Client: What surface does this minibinder cover on its target, pyruvate kinase from Exiguobacterium?

Target sequence: MKMTVTEFDGDQAICETENRETVQVPRSRLPHAATIGDWLEWRGRSIRILREETQNRRQEIDDLMNELFED

Starting binder, 83 residues: GEDEVDEELVEALVEEAIPIFKKVLKVLGPGFSLSELLSQFLDRFLEKKMRRGEIKKMSPAKARRMKKRMMRKMKRRWKEILQ

The predicted pose of the binder on its target:
């Protein structure tokens, strides 16, 4: 299952799945380096940061913003 | 202080930004952090407004305060925006 970190609320991380469903995950279960906007893969008992996918999605946003606000 | 954000301007900018941001969401679809997307969108939205002379140029500190106020107001209306 893939999700992105949208917010931290105390000891909980509020994550959004690819289908825009909200999942609440204890911060202790996340990689220590996880920050807002990181994409994560939850596979069994492990959660890891998808660094390349995170960068690709950020690039997609940047490209759209450049096109939208270019002129 | 003297750098206080004009609330009437905030409301006007929010009303203008919402329909544009809704189009952004439709183009990208799911799979993006909504808070990060909104933050980047508002940076560019306000930058364009100042560049085109549609609002007065603001200091970086004032622009950050304006952005923060706009983000709070738009987040209160998330359900409307996501429809």
């Amino acid at each position: 299952m893939k999700m992105t970190v949208t917010e931290f609320d105390g000891d909980q991380a509020i994550c959004e799945t690819e289908n825009r469903e909200t999942v609440q995950v204890p911060r202790s279960r996340l990689p220590h380096a996880a920050t807002i906007g990181d994409w994560l893969e939850w596979r069994g008992r492990s959660i890891r940061i998808l660094r390349e996918e995170t960068q690709n999605r950020r690039q997609e946003i940047d490209d759209l913003m450049n096109e939208l606000f270019e002129d | 202080g003297e750098d206080e954000v004009d609330e009437e301007l905030v409301e006007a900018l929010v009303e203008e930004a919402i329909p544009i941001f809704k189009k952004v969401l439709k183009v990208l679809g799911p799979g993006f952090s909504l808070s990060e997307l909104l933050s980047q969108f508002l940076d560019r939205f306000l930058e364009k407004k100042m560049r085109r002379g549609e609002i007065k140029k603001m200091s970086p500190a004032k622009a950050r305060r304006m952005k923060k106020r706009m983000m709070r107001k738009m987040k209160r209306r998330w359900k409307e925006i996501l429809q």

Consultant: It covers a hydrophobic helical stretch of the target, including I61, L64, M65 and F69, and neighbouring strand residues such as E16 and R20. The binder uses its first two helices and the loop between them. All structures and outcomes here are a computational model's view of the interface, not laboratory measurements. Each trial modifies the parent sequence, meaning the best design so far.

Client: What does F32I/Q40Y/R44I do?

Consultant: It is predicted to diminish binding. In the parent sequence, F32 rests against target R57, E60 and I61, binder Q40 touches target I61, and binder R44 hydrogen-bonds to target N66. The variant cannot be placed reliably, and no single substitution can be blamed.

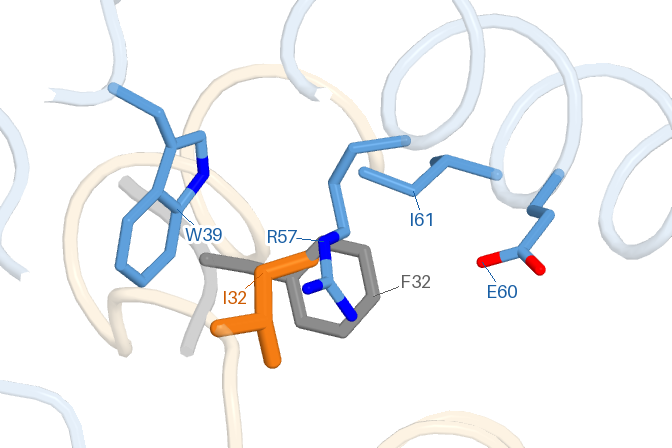
F32I near target R57, E60 and I61, with the old side chain gray, the new one orange and target residues blue. The close-ups each come from a single predicted structure, whose polar contacts are dashed; the discussion ignores those that don't recur across predictions.

Client: And L25M/G29Y?

Consultant: It underperforms badly in silico, with no dependable binding mode. Binder L25 only grazes target R20, while the binder's G29 backbone hydrogen-bonds to it. Glycine may permit a loop shape that tyrosine resists, though this trial does not separate the substitutions.

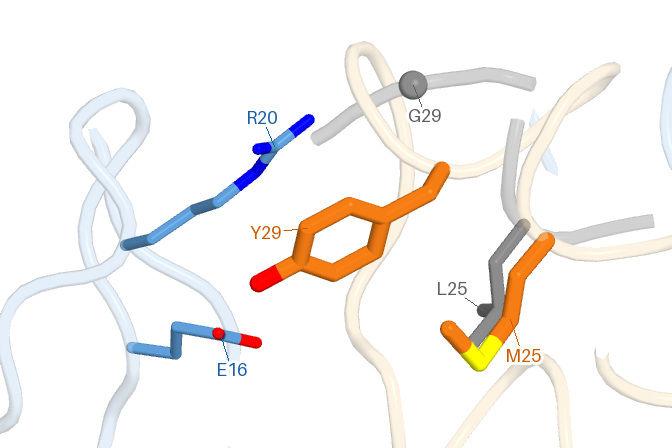
G29Y and L25M beside target E16 and R20.

Client: What about L25V alone?

Consultant: It is predicted to be harmless, but brings no gain and is not kept. Valine also just brushes target R20. Binder F32 loses its packing, while binder L28 and G29 gain backbone hydrogen bonds to target R57, which may compensate.

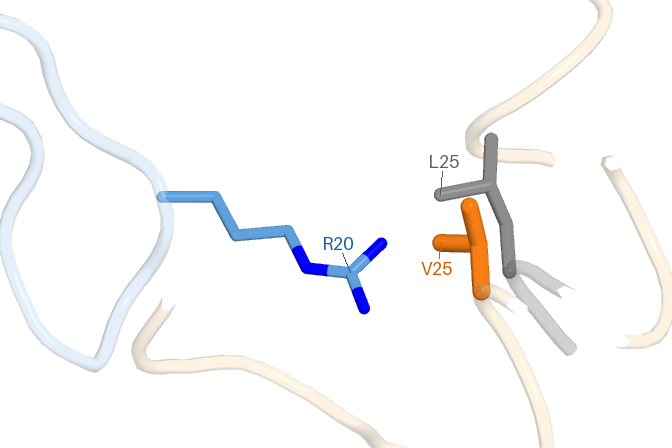
L25V next to target R20.

Client: How does I20S/R44K fare?

Consultant: It is expected to hurt. Binder I20 has no consistent contact, but R44 lies along target M65 and F69 and hydrogen-bonds to target N66. Lysine keeps the charge without arginine's broad bonding group, and serine may weaken the first helix. The variant's placement is too uncertain to tell.

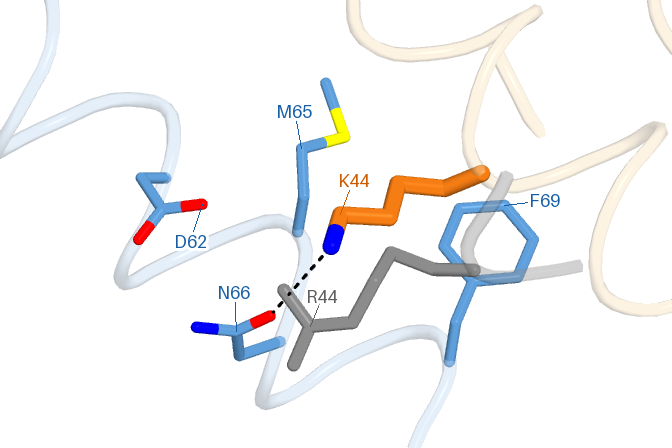
R44K among target M65, N66 and F69.

Client: What happens with F41I?

Consultant: It is predicted to be harmful. The binder's F41 ring lies against target M65 and F69, and with isoleucine no convincing complex emerges. Hydrophobicity alone seems insufficient: a shorter, branched side chain probably cannot fill the same space.

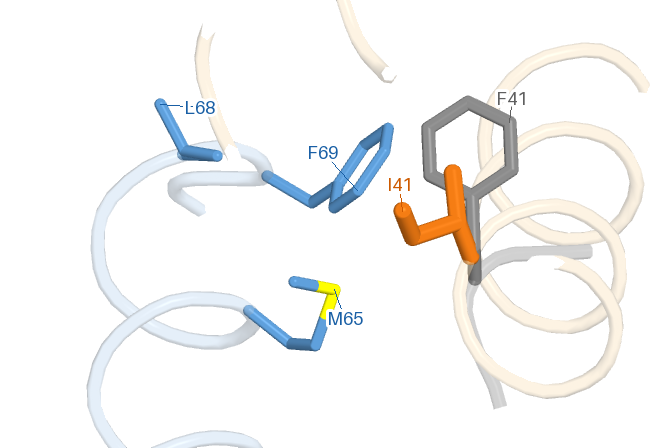
F41I facing target M65, L68 and F69.

Client: And E36N/L37T, in the second helix?

Consultant: The pair is predicted to boost binding and joins the parent sequence. Binder E36 forms a salt bridge with target R58; asparagine instead hydrogen-bonds to target T4 and the V5 backbone, and touches T6. Its amide, both donor and acceptor, plausibly suits that strand. Binder T37 largely gives up leucine's contact with target I61, while binder L28 reaches I61 and binder V24 reaches target M65.

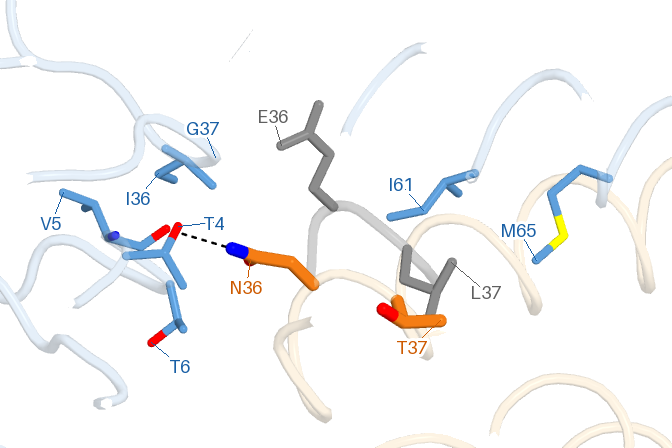
E36N and L37T with target T4, V5, T6 and I61.

Client: What comes of N36H/K48I?

Consultant: It underperforms in silico. The binder shifts, and histidine leans on target T4, G37, W39 and R57 without asparagine's hydrogen bonds. Isoleucine keeps lysine's contact with target F69 and adds M65. The new packing apparently does not repay the lost bonds.

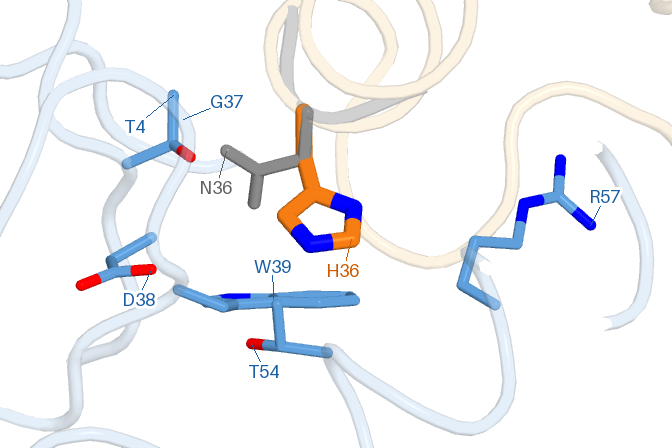
N36H near target T4, G37, W39 and R57, with the old binder overlaid on the new pose.

Client: How about L28D/L34N?

Consultant: It is predicted to diminish binding sharply, leaving no credible arrangement. Binder L28 nestles against target I61 and L64, and binder L34 against target R20. Both become polar, and putting aspartate's charge against a hydrophobic patch is probably costly.

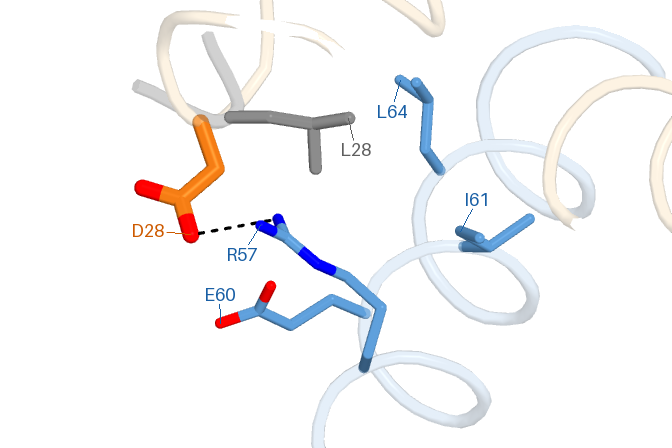
L28D beside target E60, I61 and L64.

Client: And N36A/L82H?

Consultant: It is expected to hurt a great deal. Alanine still touches target T4, but the strand hydrogen bonds vanish and the binder shifts. In its third helix, histidine loses leucine's faint contact with target R20. The missing bonds seem the likelier cause.

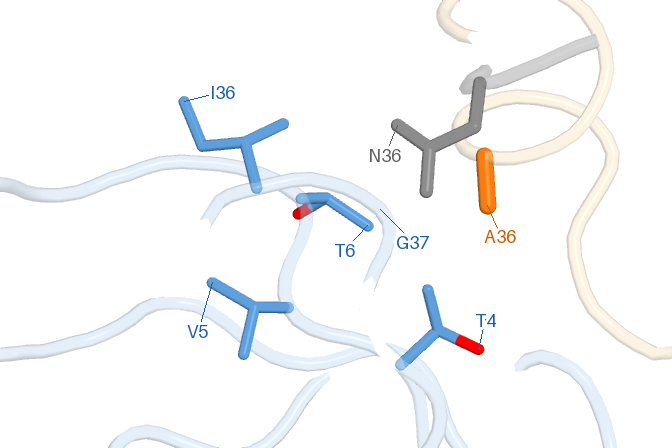
N36A facing target T4, V5 and T6.

Client: What does F32M/K48D do?

Consultant: It is predicted to be very harmful, and the binder's position becomes uncertain. Methionine removes the ring that covers target R57, E60 and I61. Aspartate replaces a lysine lying against target F69, and probably cannot mimic its long hydrocarbon stem.

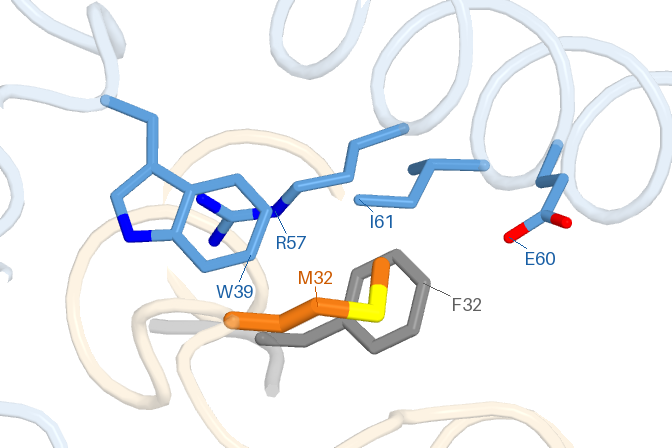
F32M near target R57, E60 and I61.

Client: What about L34H/F41Y?

Consultant: It underperforms in silico, despite new hydrogen bonds from binder H34 to target R20 and binder Q40 to target D62. Position 34 loses its backbone bond to target E16, and tyrosine keeps target M65 and F69 but loses L68, which the parent's F41 now touches. A hydroxyl may suit that greasy patch poorly.

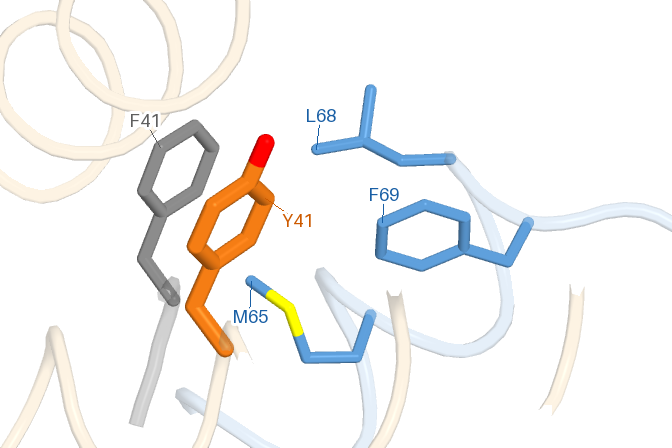
F41Y against target M65, L68 and F69.

Client: And F32R/S33Y, in the loop?

Consultant: It is predicted to diminish binding greatly, with no trustworthy placement. Arginine would put a positive charge where the F32 ring meets target R57, and bulky tyrosine replaces a serine that hydrogen-bonds to target E16. Either could dislodge the loop.

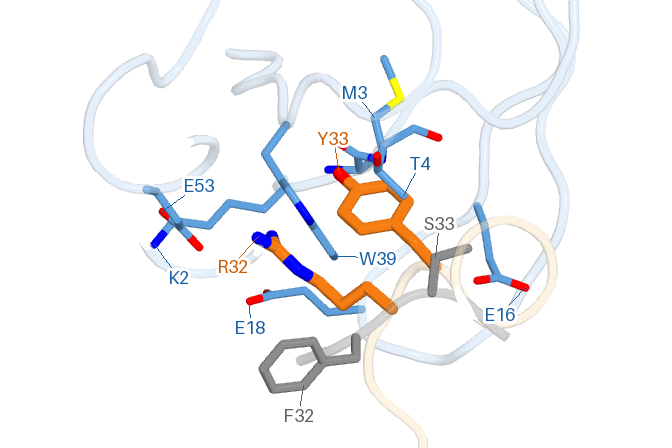
F32R and S33Y near target T4, E16 and W39, with the variant overlaid on the earlier pose.

Client: How does I20L/K23L/S35T fare?

Consultant: It outperforms the parent sequence in silico, and all three substitutions carry forward. Binder L20 adds target F69 to the position's existing contact with L68. Binder T35 still touches target T6 and gains hydrogen bonds to target E16, including a backbone one. Binder position 23 makes no lasting contact either way. The gain may come from both packing and polar bonding.

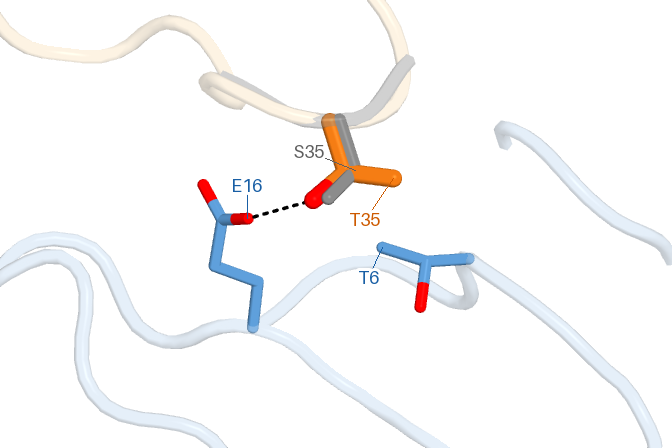
S35T with target T6 and E16.

Client: What does S39R do?

Consultant: It is expected to help, and is kept. Serine has no stable partner on the target, whereas arginine hydrogen-bonds to the backbone of target T6. Its length probably bridges a gap that serine cannot.

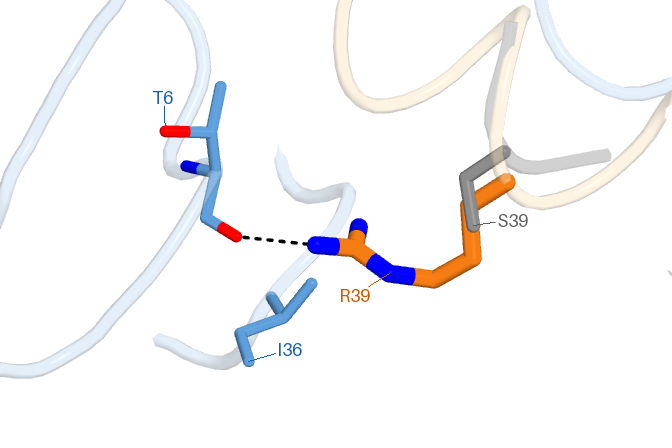
S39R near target T6 and I36.

Client: And F32N/N36V?

Consultant: It underperforms severely in silico. Binder N32 hydrogen-bonds to target E60 and touches I61, but loses the ring's packing against R57. Binder V36 meets only target G37, abandoning the bonds to T4 and V5. Each site seems to get the chemistry that suits the other.

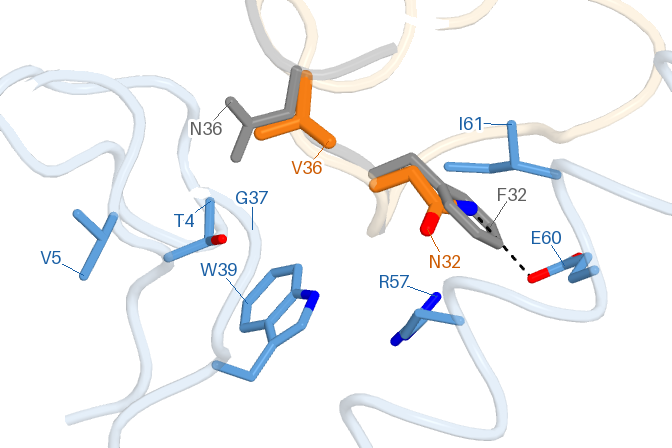
F32N and N36V among target T4, G37, E60 and I61.

Client: What about L34A/R39M?

Consultant: It is predicted to be harmful. Alanine preserves leucine's contacts with target E16 and R20. Methionine touches target I36, but its side chain cannot donate arginine's hydrogen bond to the target's T6 backbone, a plausible reason for the decline.

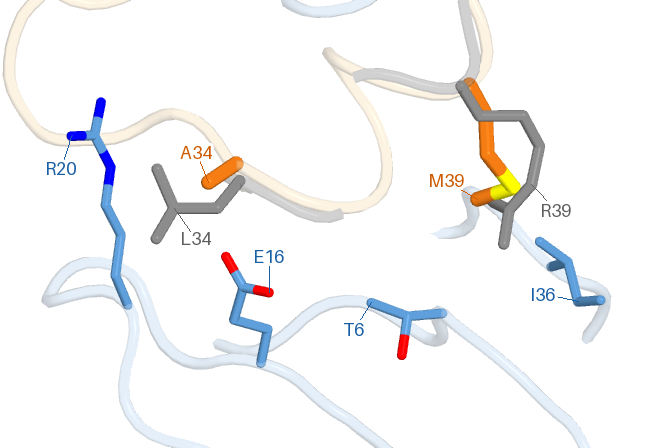
L34A and R39M with target T6, E16, R20 and I36.

Client: And L34F/Q40A?

Consultant: It is predicted to boost binding and becomes the parent sequence. Binder F34 keeps the backbone bond to target E16 but leaves target R20, which now contacts binder L82 and forms a backbone hydrogen bond with binder F32. Alanine only skims target I61, where glutamine packs. Both substituted positions lose packing, so the benefit may be indirect.

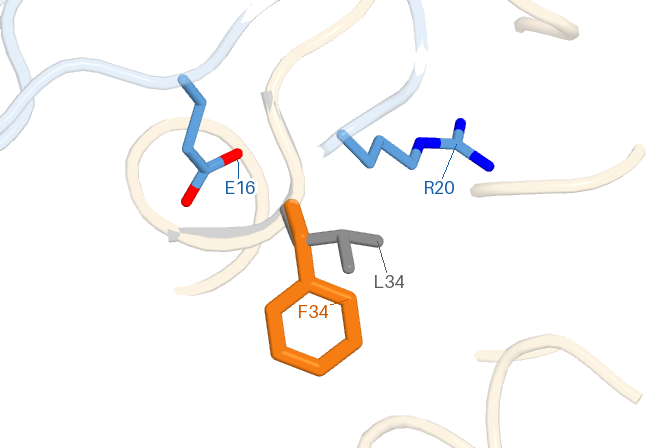
L34F beside target E16 and R20.

Client: What happens with N36W?

Consultant: It is expected to hurt severely. Tryptophan settles against target I36 and G37, giving up the bonds to target T4 and V5, and binder R39 loses its bond to target T6. This lone substitution is the clearest sign that the site prefers a compact hydrogen-bonding side chain.

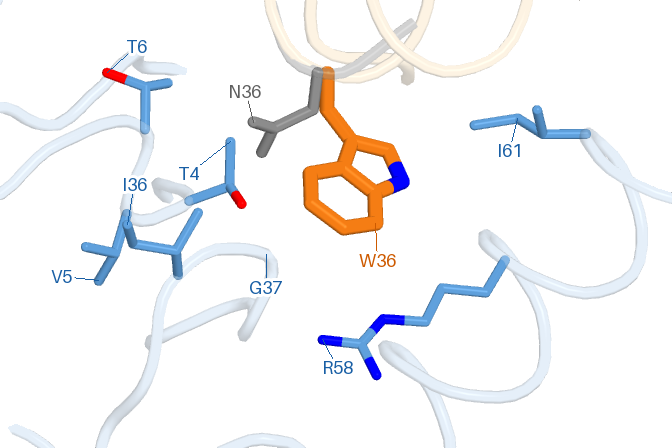
N36W among target T4, V5, T6, I36 and G37.

Client: And F34Y/L82F?

Consultant: It is predicted to diminish binding. Tyrosine retains the backbone bond to target E16 and gains contact with target R20, while binder F82 nearly loses leucine's contact with that arginine. This exchange does not clearly explain the result.

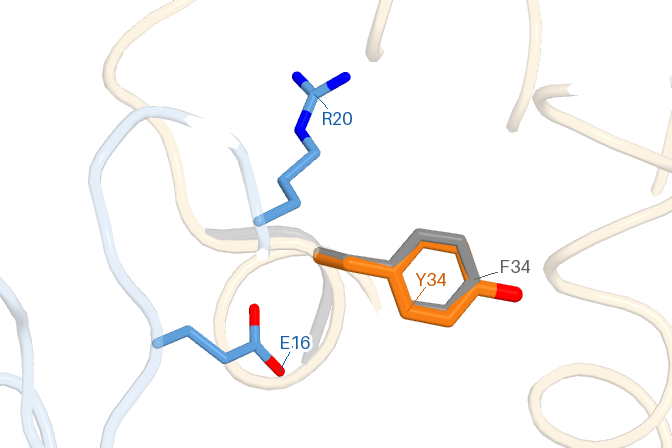
F34Y next to target E16 and R20.

Client: Which design is best overall?

Consultant: The one carrying I20L/K23L/L34F/S35T/E36N/L37T/S39R/Q40A. It far outperforms the starting binder in silico, with a confidently predicted interface.

Final sequence: GEDEVDEELVEALVEEAIPLFKLVLKVLGPGFSFTNTLRAFLDRFLEKKMRRGEIKKMSPAKARRMKKRMMRKMKRRWKEILQ

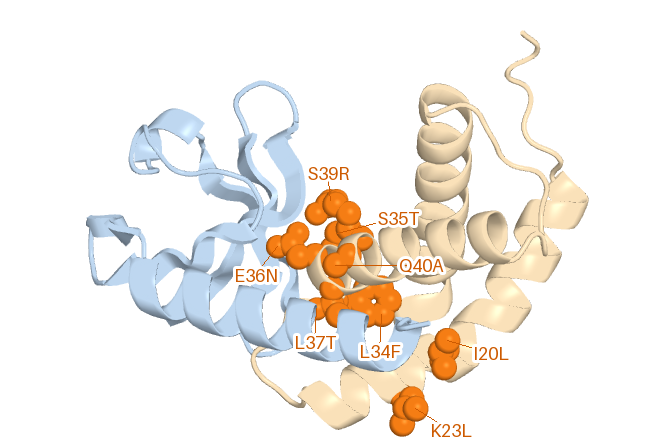
The final complex, with the target pale blue, the binder pale orange and side chains that differ from the start as orange spheres.

Client: So what does this target want from a binder?

Consultant: The predictions favor hydrophobic cover for the target helix from I61 to F69, supplied by binder L20, V24, V27 and L28 and phenylalanines at 32, 41 and 45. Long binder side chains at R44, K48 and R51 border that patch, adding packing or polar bonds.

Along the target strands, they favor hydrogen bonding: binder N36 to target T4 and V5, binder R39 to target T6, and the binder's small S33 and T35 to target E16. Binder G29 and G31 contribute backbone bonds from the loop.

They disfavor replacing binder N36 or F41. Every trial that replaces binder F32 or R44, puts a charge at 28 or adds bulk at 29 also fares worse, though always alongside other substitutions. Above all, they favor keeping the strand hydrogen bonds over trading them for hydrophobic contact.